Client: One histidine stands out at this site, a polar ring at the edge of a greasy patch. What surrounds it? The target is a resolvase/invertase-type recombinase catalytic domain-containing protein from Pseudonocardiaceae, possibly just one domain of it.
Target sequence: MSNLKPLAYGYLRLSPEIDDGTVRVIELKVKQHAEALGYEFATYFYEDGSGCFSAWNELLTEVQRADAHHVIVPSLDHLTSHPILRLSLLQRAQEAKVEVHELSDE
The binder is a 75-residue minibinder.
Starting binder: HAASLSREEVRERIKAFLNRIFDIGQRFERAYAAFVRSGGGSEEERREVRREMDALYDFLYEAFLRYVRRLLAQA

A model of the two together, with the target as the first chain:
Amino acid sequence: MSNLKPLAYGYLRLSPEIDDGTVRVIELKVKQHAEALGYEFATYFYEDGSGCFSAWNELLTEVQRADAHHVIVPSLDHLTSHPILRLSLLQRAQEAKVEVHELSDE
Amino acid sequence: HAASLSREEVRERIKAFLNRIFDIGQRFERAYAAFVRSGGGSEEERREVRREMDALYDFLYEAFLRYVRRLLAQA
């Protein structure tokens, strides 16, 4: 018997002009990063370009429901280009006991 | 009358500020997205509104930094 691996989720903010091939490359990198960290990859949440962060809130609700603690993003700048909003998003993740991981690991 | 703040009190006030900013930001972004989705404004008008919203976020960041400095001076 082995224990289940911790779950990890992906969060992507897609520009409306991004092509499907590029999306698939980013999705693969996020999933592979989660697996390299020793997590079982659950699913992706997608934010549109509006910046309202409804998908971020839904993601944190799902992560808490699943008793998970890990979210993978391409980079912290991917969350938003505005430092005040980025701090707010990360604060909400911290309150949910969620660690946010970037792909920048080499 | 508290003469100084503990580290935990500072942390809680920072959290409250950031949570309020998040709520305000969400409301602004939802209103903007609804405006755009409804076909509102020209491309130039939409860019101008976006620019003003971005400037507001920059202003709030500076206000946040001043607020944090004030809290730390009381800690």

Consultant: That histidine is H82 on the target. Beside it run P83, I84, L85, L87, S88 and L89, then the polar Q91, R92 and E95. A loop with G51, C52 and F53 forms the other side. The binder lays two helices here. On helix 1, L18, I21 and F22 meet the greasy patch, N19 hydrogen-bonds to E95, and Q26 reaches the loop. On helix 2, D54 and Y57 meet H82, while Y61 and F64 cover I84. All of this, structures and binding outcomes alike, is computed by a model; nothing is measured.

Client: Start with R30Q + Y57F, one substitution on each helix. Would the binder hold the target more firmly than the parent, the best design so far?

Consultant: No, less firmly, by prediction. Q30 still touches the target's C52, as R30 does, and F57 keeps Y57's contacts with H82 and L85. What disappears is the hydrogen bond from the binder's Q26 to the backbone of C52. That loss may contribute, but the pair can't be split. The parent stays as it is.

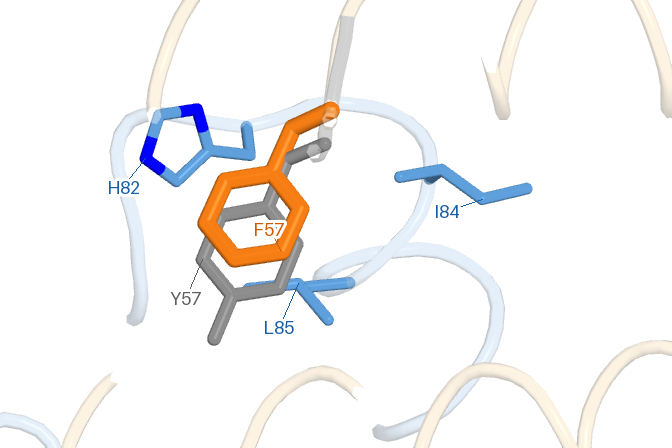
Close-up of Y57F with target residues H82, I84 and L85; the old side chain is gray, the new one orange and the target blue. Here and below, any dashes link polar atoms that lie close in one sampled model; only those that persist from model to model count as bonds in the text.

Client: Assume F64V is introduced on helix 2. Is binding predicted to drop?

Consultant: Yes, and by a large margin. In the parent, F64 lies against the target's I84 and L87. The model can't place the mutant reliably, so V64's contacts are unknown. Valine is greasy too, but much smaller, and probably fills too little of the space beside those two residues. The parent is kept.

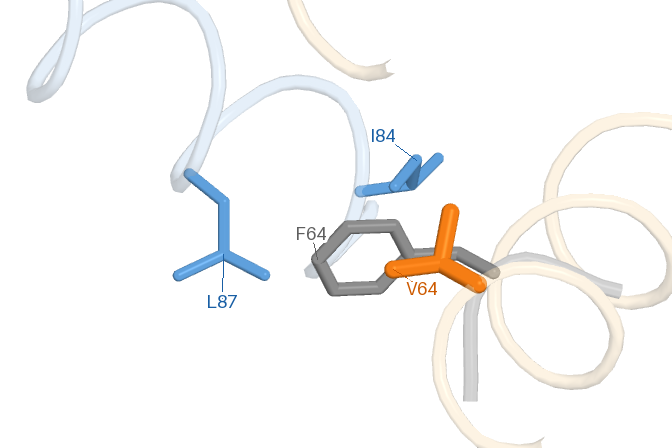
Close-up of F64V with target residues I84 and L87.

Client: With respect to the target, does the F22Q + R50Q mutant bind more tightly than the parent?

Consultant: No; predicted binding is far weaker. On helix 1, F22 touches the target's F53, N57, S88, L89 and R92, and Q22 keeps only S88 and R92. The Q26 bond to the C52 backbone goes as well. Position 50, on helix 2, has no steady target contact before or after. A likely reason is that polar glutamine is a poor stand-in for an aromatic ring beside F53 and L89, though the substitutions come together. The parent doesn't change.

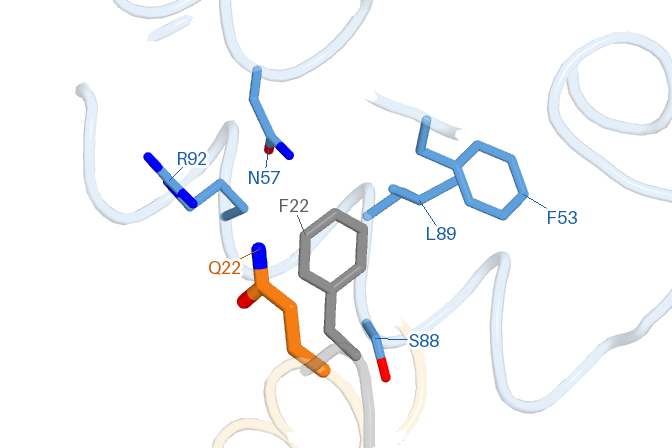
Close-up of F22Q with target residues F53, N57, S88, L89 and R92.

Client: Is E29G, near the end of helix 1 that faces the loop, harmful or helpful?

Consultant: Neither, apparently; the prediction is about level. E29 rests on the target's G51 and C52, whereas G29 only grazes S50, G51 and C52. F22 also loses its contact with F53. Since removing the whole side chain costs so little, the glutamate probably contributes little here. The parent stays in place.

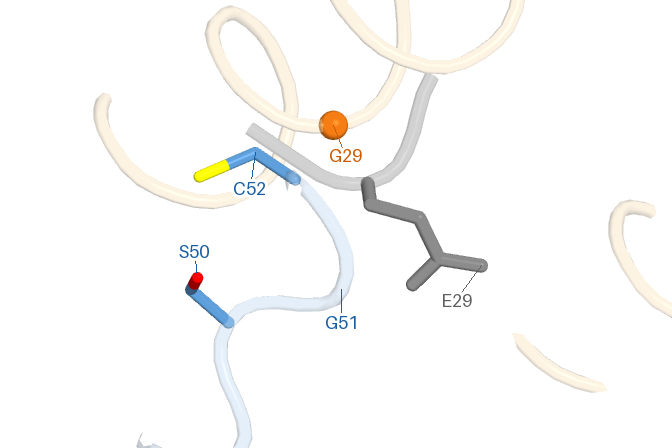
Close-up of E29G with target residues S50, G51 and C52.

Client: How would you characterise the impact of I21V + A75L on the bound state? One is on helix 1, the other at the binder's very last residue.

Consultant: The bound state is predicted to be stabilised, plainly though not dramatically. V21 still sits against the target's I84, just as I21 does, and position 75 has no steady contact either way. The contacts therefore don't explain the gain, and neither substitution can claim it alone. Both are carried forward in a new parent.

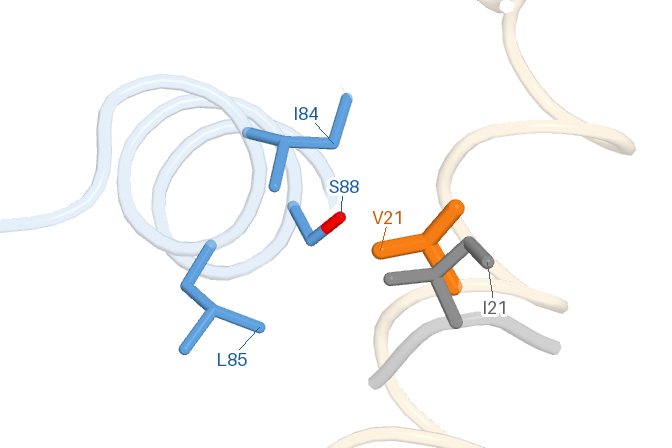
Close-up of I21V with target residues I84, L85 and S88.

Client: Is the F22K + D54N mutant a stronger or weaker binder than this new parent?

Consultant: Much weaker, by prediction. In the parent, F22 covers the target's N57, S88, L89 and R92, while D54 hydrogen-bonds to H82. The mutant has no reliable placement, so its contacts can't be read. Lysine probably suits position 22 badly: it swaps a greasy ring for a positive charge close to R92, which is also positive. D54N may matter too. The parent is retained.

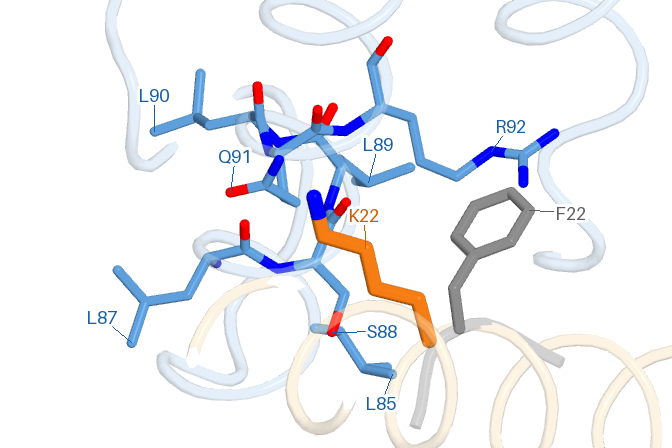
Close-up of F22K, laid onto the earlier design's pose, with target residues L85, L87, S88, L89, L90, Q91 and R92.

Client: If V21Y + Q26I is made, both on helix 1, does the binder hold on more firmly?

Consultant: No, far less firmly, the model predicts. The parent has V21 against the target's I84 and Q26 hydrogen-bonded to the backbone of C52. Again the modelled pose is unreliable. Isoleucine's side chain can't make Q26's hydrogen bond, and tyrosine is much bulkier than valine; either could be the problem. The parent is unchanged.

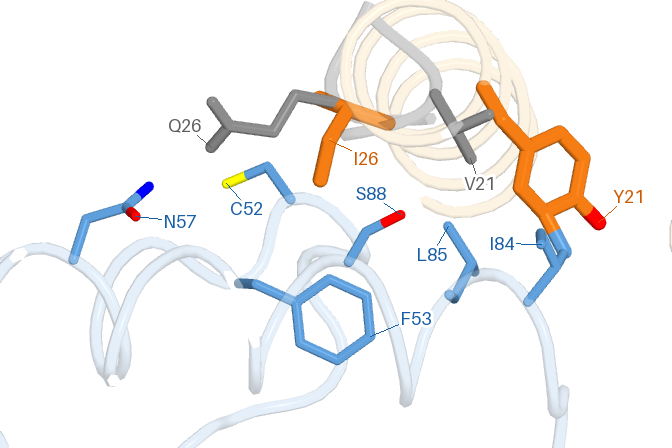
Close-up of Q26I and V21Y with target residues C52, F53, N57, I84, L85 and S88.

Client: Assume L18M + A33F is introduced, again on helix 1. Is binding predicted to drop?

Consultant: Yes, a plain drop. M18 still touches the target's L87, S88 and Q91, but position 18 loses its backbone hydrogen bond to S88. F33 newly reaches S50, where A33 touches nothing steadily. V21 gains S88, and K15 loses Q91. The missing hydrogen bond may be part of the cost, but the two substitutions remain entangled. The parent stands.

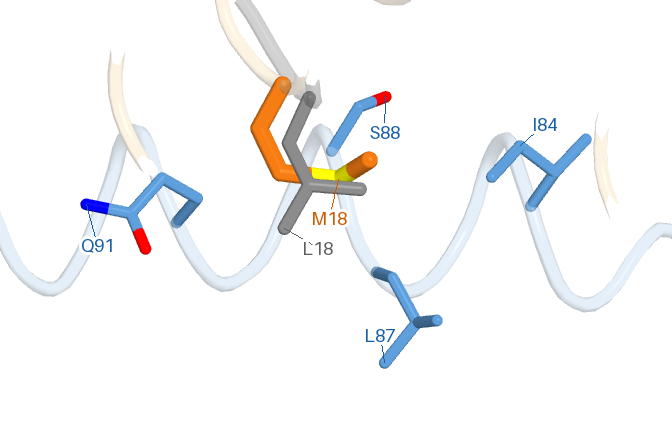
Close-up of L18M with target residues I84, L87, S88 and Q91.

Client: Does the V21Q + E29L mutant bind the target more tightly than the parent?

Consultant: No; it is predicted to bind far more weakly. V21 meets I84 in the parent, and E29 meets G51 and C52. No trustworthy pose exists for the mutant. Glutamine is polar where the target offers a greasy isoleucine, which probably hurts. Losing the glutamate alone makes little difference in E29G, but leucine is a different replacement, so its share is open. The parent remains.

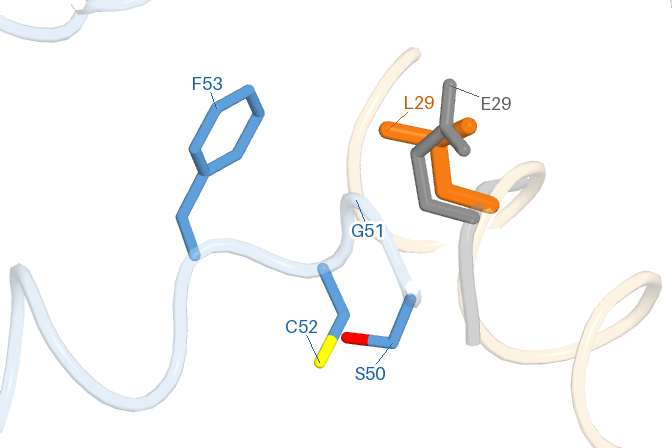
Close-up of E29L, laid onto the earlier design's pose, with target residues S50, G51, C52 and F53.

Client: Is V21A + Y57Q harmful or helpful?

Consultant: Harmful, apparently, and severely so in the prediction. The parent's V21 covers I84, and Y57 on helix 2 lies against H82 and L85. The mutant's placement is too uncertain to give contacts. Both substitutions remove greasy surface, alanine by being smaller and glutamine by lacking a ring, so the loss may be shared. The parent carries on.

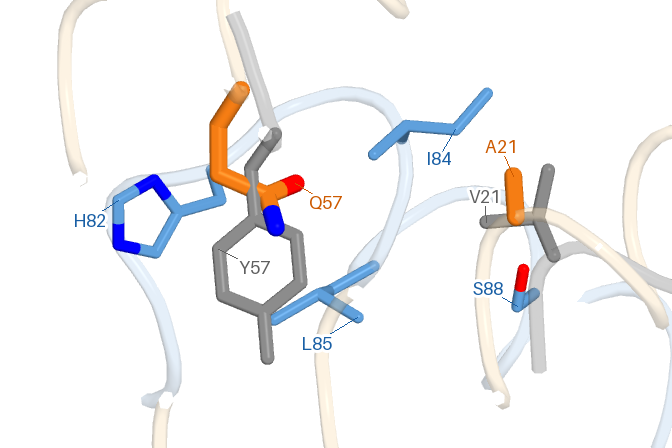
Close-up of Y57Q and V21A with target residues H82, I84, L85 and S88.

Client: How would you characterise the impact of K15A, toward the start of the helix 1 contacts, on the bound state?

Consultant: It is predicted to be stabilised, by a plain margin. This substitution stands alone, so the gain belongs to it. A15 touches the target's Q91 just as K15 does, so the contacts don't say why a short, uncharged side chain is preferred. K15A joins the parent.

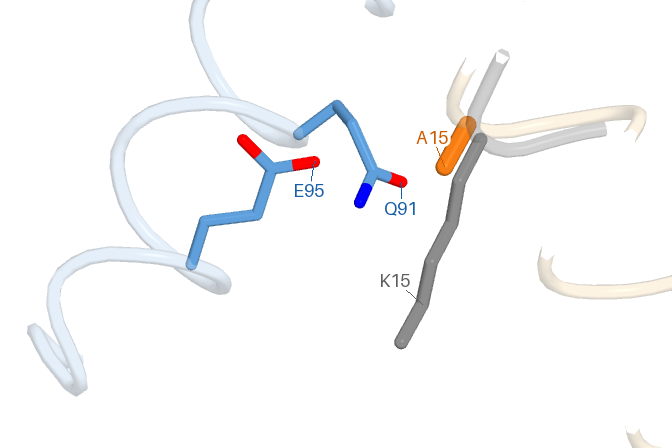
Close-up of K15A with target residues Q91 and E95.

Client: Is the E8A + M53V mutant a stronger or weaker binder than the updated parent?

Consultant: Stronger, by a plain predicted margin. Neither position, 8 on helix 1 or 53 on helix 2, has a steady target contact before or after. The changes appear elsewhere: D23 forms a salt bridge with the target's R92, and Q26 now hydrogen-bonds to the backbones of G51 and F53 instead of C52. F22 gives up N57. The new pairing of opposite charges may help, but how these substitutions lead to it is unclear. Both enter the parent.

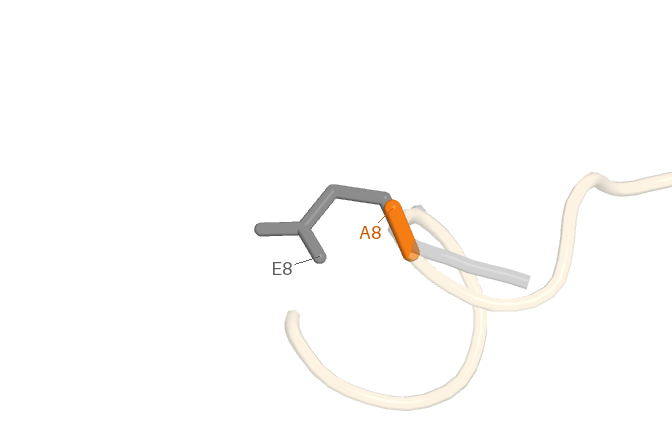
Close-up of E8A, with no target residue close enough to be drawn.

Client: If D54S is made on helix 2, does the binder hold the target more firmly?

Consultant: No, about as firmly as before, by prediction. D54 both hydrogen-bonds to H82 and lies against it; S54 keeps the bond and loses the rest. Keeping that bond is probably why the smaller, uncharged side chain is tolerated. The parent stays the same.

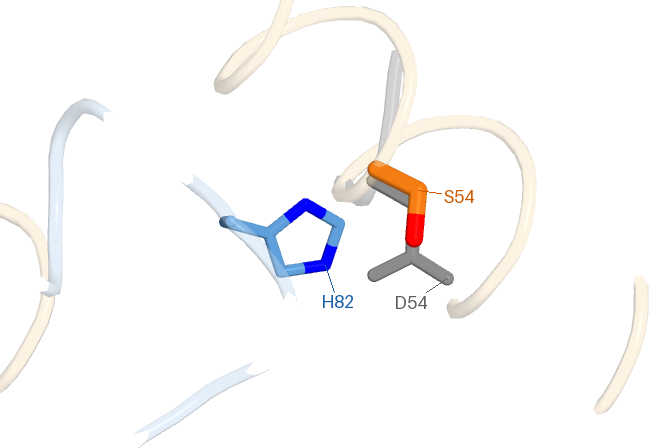
Close-up of D54S with target residue H82.

Client: Assume L18Q is introduced. Is binding predicted to drop?

Consultant: Yes, heavily. The backbone hydrogen bond to S88 survives, and Q18 still touches S88, but L18's contacts with L87 and Q91 are gone. Y57 also loses I84. With a single substitution, the blame is clear: polar glutamine probably can't replace leucine's greasy contact with L87, even with the backbone bond intact. The parent is kept.

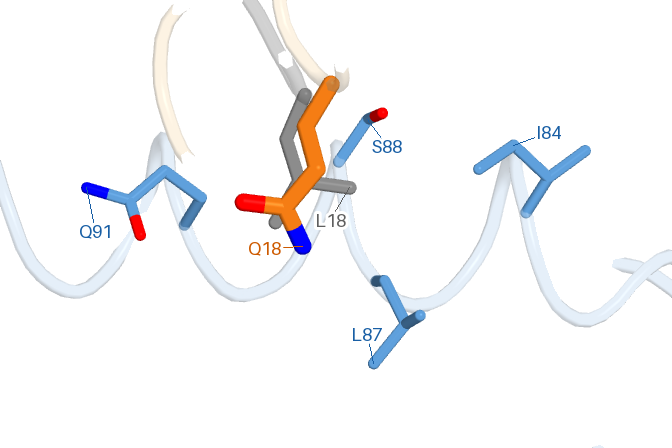
Close-up of L18Q with target residues I84, L87, S88 and Q91.

Client: Does the L18S + L60Y mutant, with one substitution on each helix, bind more tightly than the parent?

Consultant: No; predicted binding is far weaker. L18 covers L87, S88 and Q91, while L60 merely grazes I84. The mutant has no dependable pose. Serine is small and polar, so it probably leaves L87 poorly covered, though L60Y may add to the damage. The parent holds.

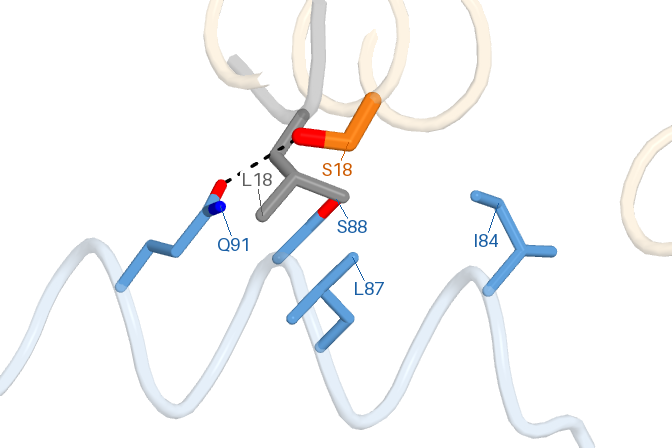
Close-up of L18S with target residues I84, L87, S88 and Q91.

Client: Is A15K, which puts the lysine back, harmful or helpful?

Consultant: Harmful, apparently, with a plain predicted loss. Yet K15 gains contacts: it keeps Q91, adds E95 and forms a salt bridge with it. The contacts don't explain the result; if anything, they point the other way. It does agree with K15A, since alanine is preferred in both backgrounds. The parent keeps its alanine.

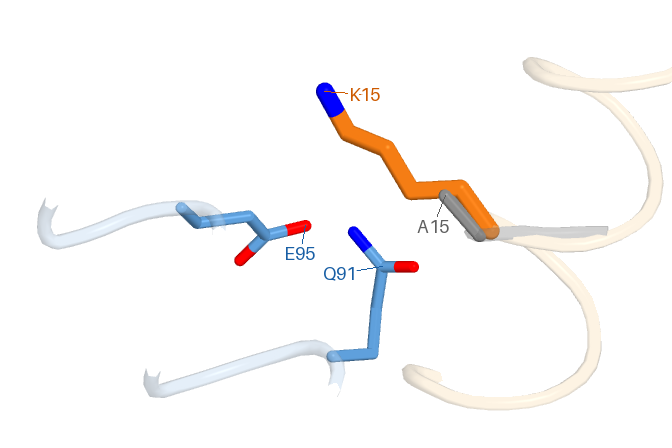
Close-up of A15K with target residues Q91 and E95.

Client: How would you characterise the impact of Q26E + E29A on the bound state?

Consultant: The bound state is predicted to be destabilised, plainly. E26 keeps its hydrogen bond to the F53 backbone but loses the one to G51, along with its contact with C52. A29 touches C52 rather than G51. The salt bridge between D23 and the target's R92 also disappears, and losing that charge pairing may contribute. The two substitutions can't be separated. The parent is untouched.

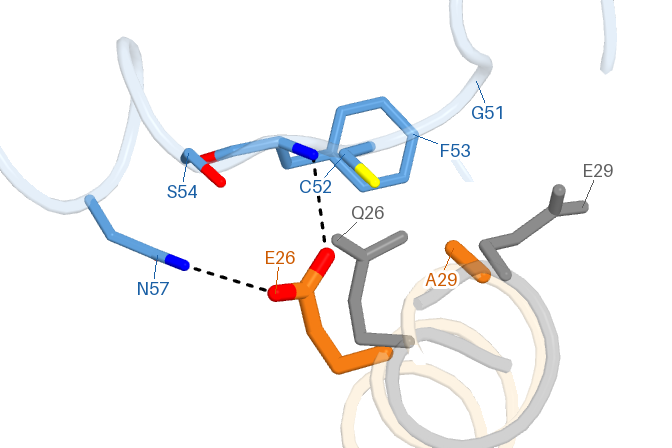
Close-up of Q26E and E29A with target residues G51, C52, F53, S54 and N57.

Client: Is the F22N + E29A mutant a stronger or weaker binder than the parent?

Consultant: Much weaker, by prediction. N22 gains a hydrogen bond to R92 but loses F53, S88 and L89. L18's backbone bond to S88 goes, as do Q26's bond to the G51 backbone and its contact with C52. A small polar side chain probably can't replace the ring's greasy contacts, whatever it gains at R92. E29A may add something. The parent remains.

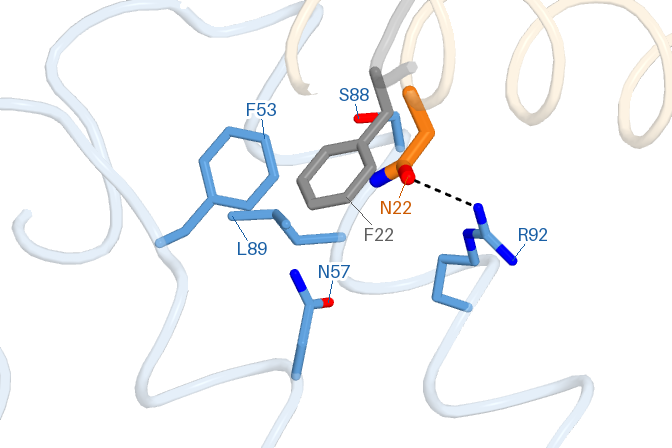
Close-up of F22N with target residues F53, N57, S88, L89 and R92.

Client: So which design comes out best overall?

Consultant: The parent carrying E8A, K15A, I21V, M53V and A75L, predicted to bind far better than the starting design.
Best design: HAASLSRAEVRERIAAFLNRVFDIGQRFERAYAAFVRSGGGSEEERREVRREVDALYDFLYEAFLRYVRRLLAQL

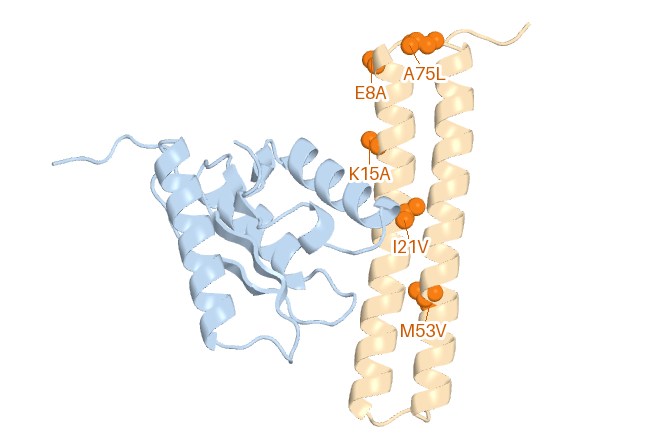
The whole final complex, target pale blue and binder pale orange, with side chains that differ from the start as orange spheres.

Client: What, then, does this target want from a binder?

Consultant: The predictions favor greasy side chains of the right size over the patch around I84, L87 and L89. Position 18 wants leucine: glutamine alone is very costly there, and methionine and serine fare badly in pairs. Position 22 wants phenylalanine, since glutamine, lysine and asparagine all come with large losses, though always with a partner. Position 64 wants phenylalanine rather than valine. At position 21, valine serves well, while tyrosine, glutamine and alanine each appear in a failing pair.

Around that core, polar groups need partners. Position 26 seems to want glutamine, which can bond to the loop's backbone; isoleucine and glutamate both appear in weaker pairs. Position 54 should keep a hydrogen bond to H82, which aspartate and serine both do. Y57 is best left alone, though its changes are never tested singly. D23 facing R92 looks useful but isn't tested directly, and nor are N19 and Y61.

Position 15 favors alanine over lysine, even when lysine gains a salt bridge, so an extra contact is no guarantee of a better prediction. Position 29 tolerates glycine, so effort is better spent elsewhere. Above all, avoid putting polar side chains against the greasy patch or shrinking the large ones that cover it. Whether any of these designs really binds remains unknown.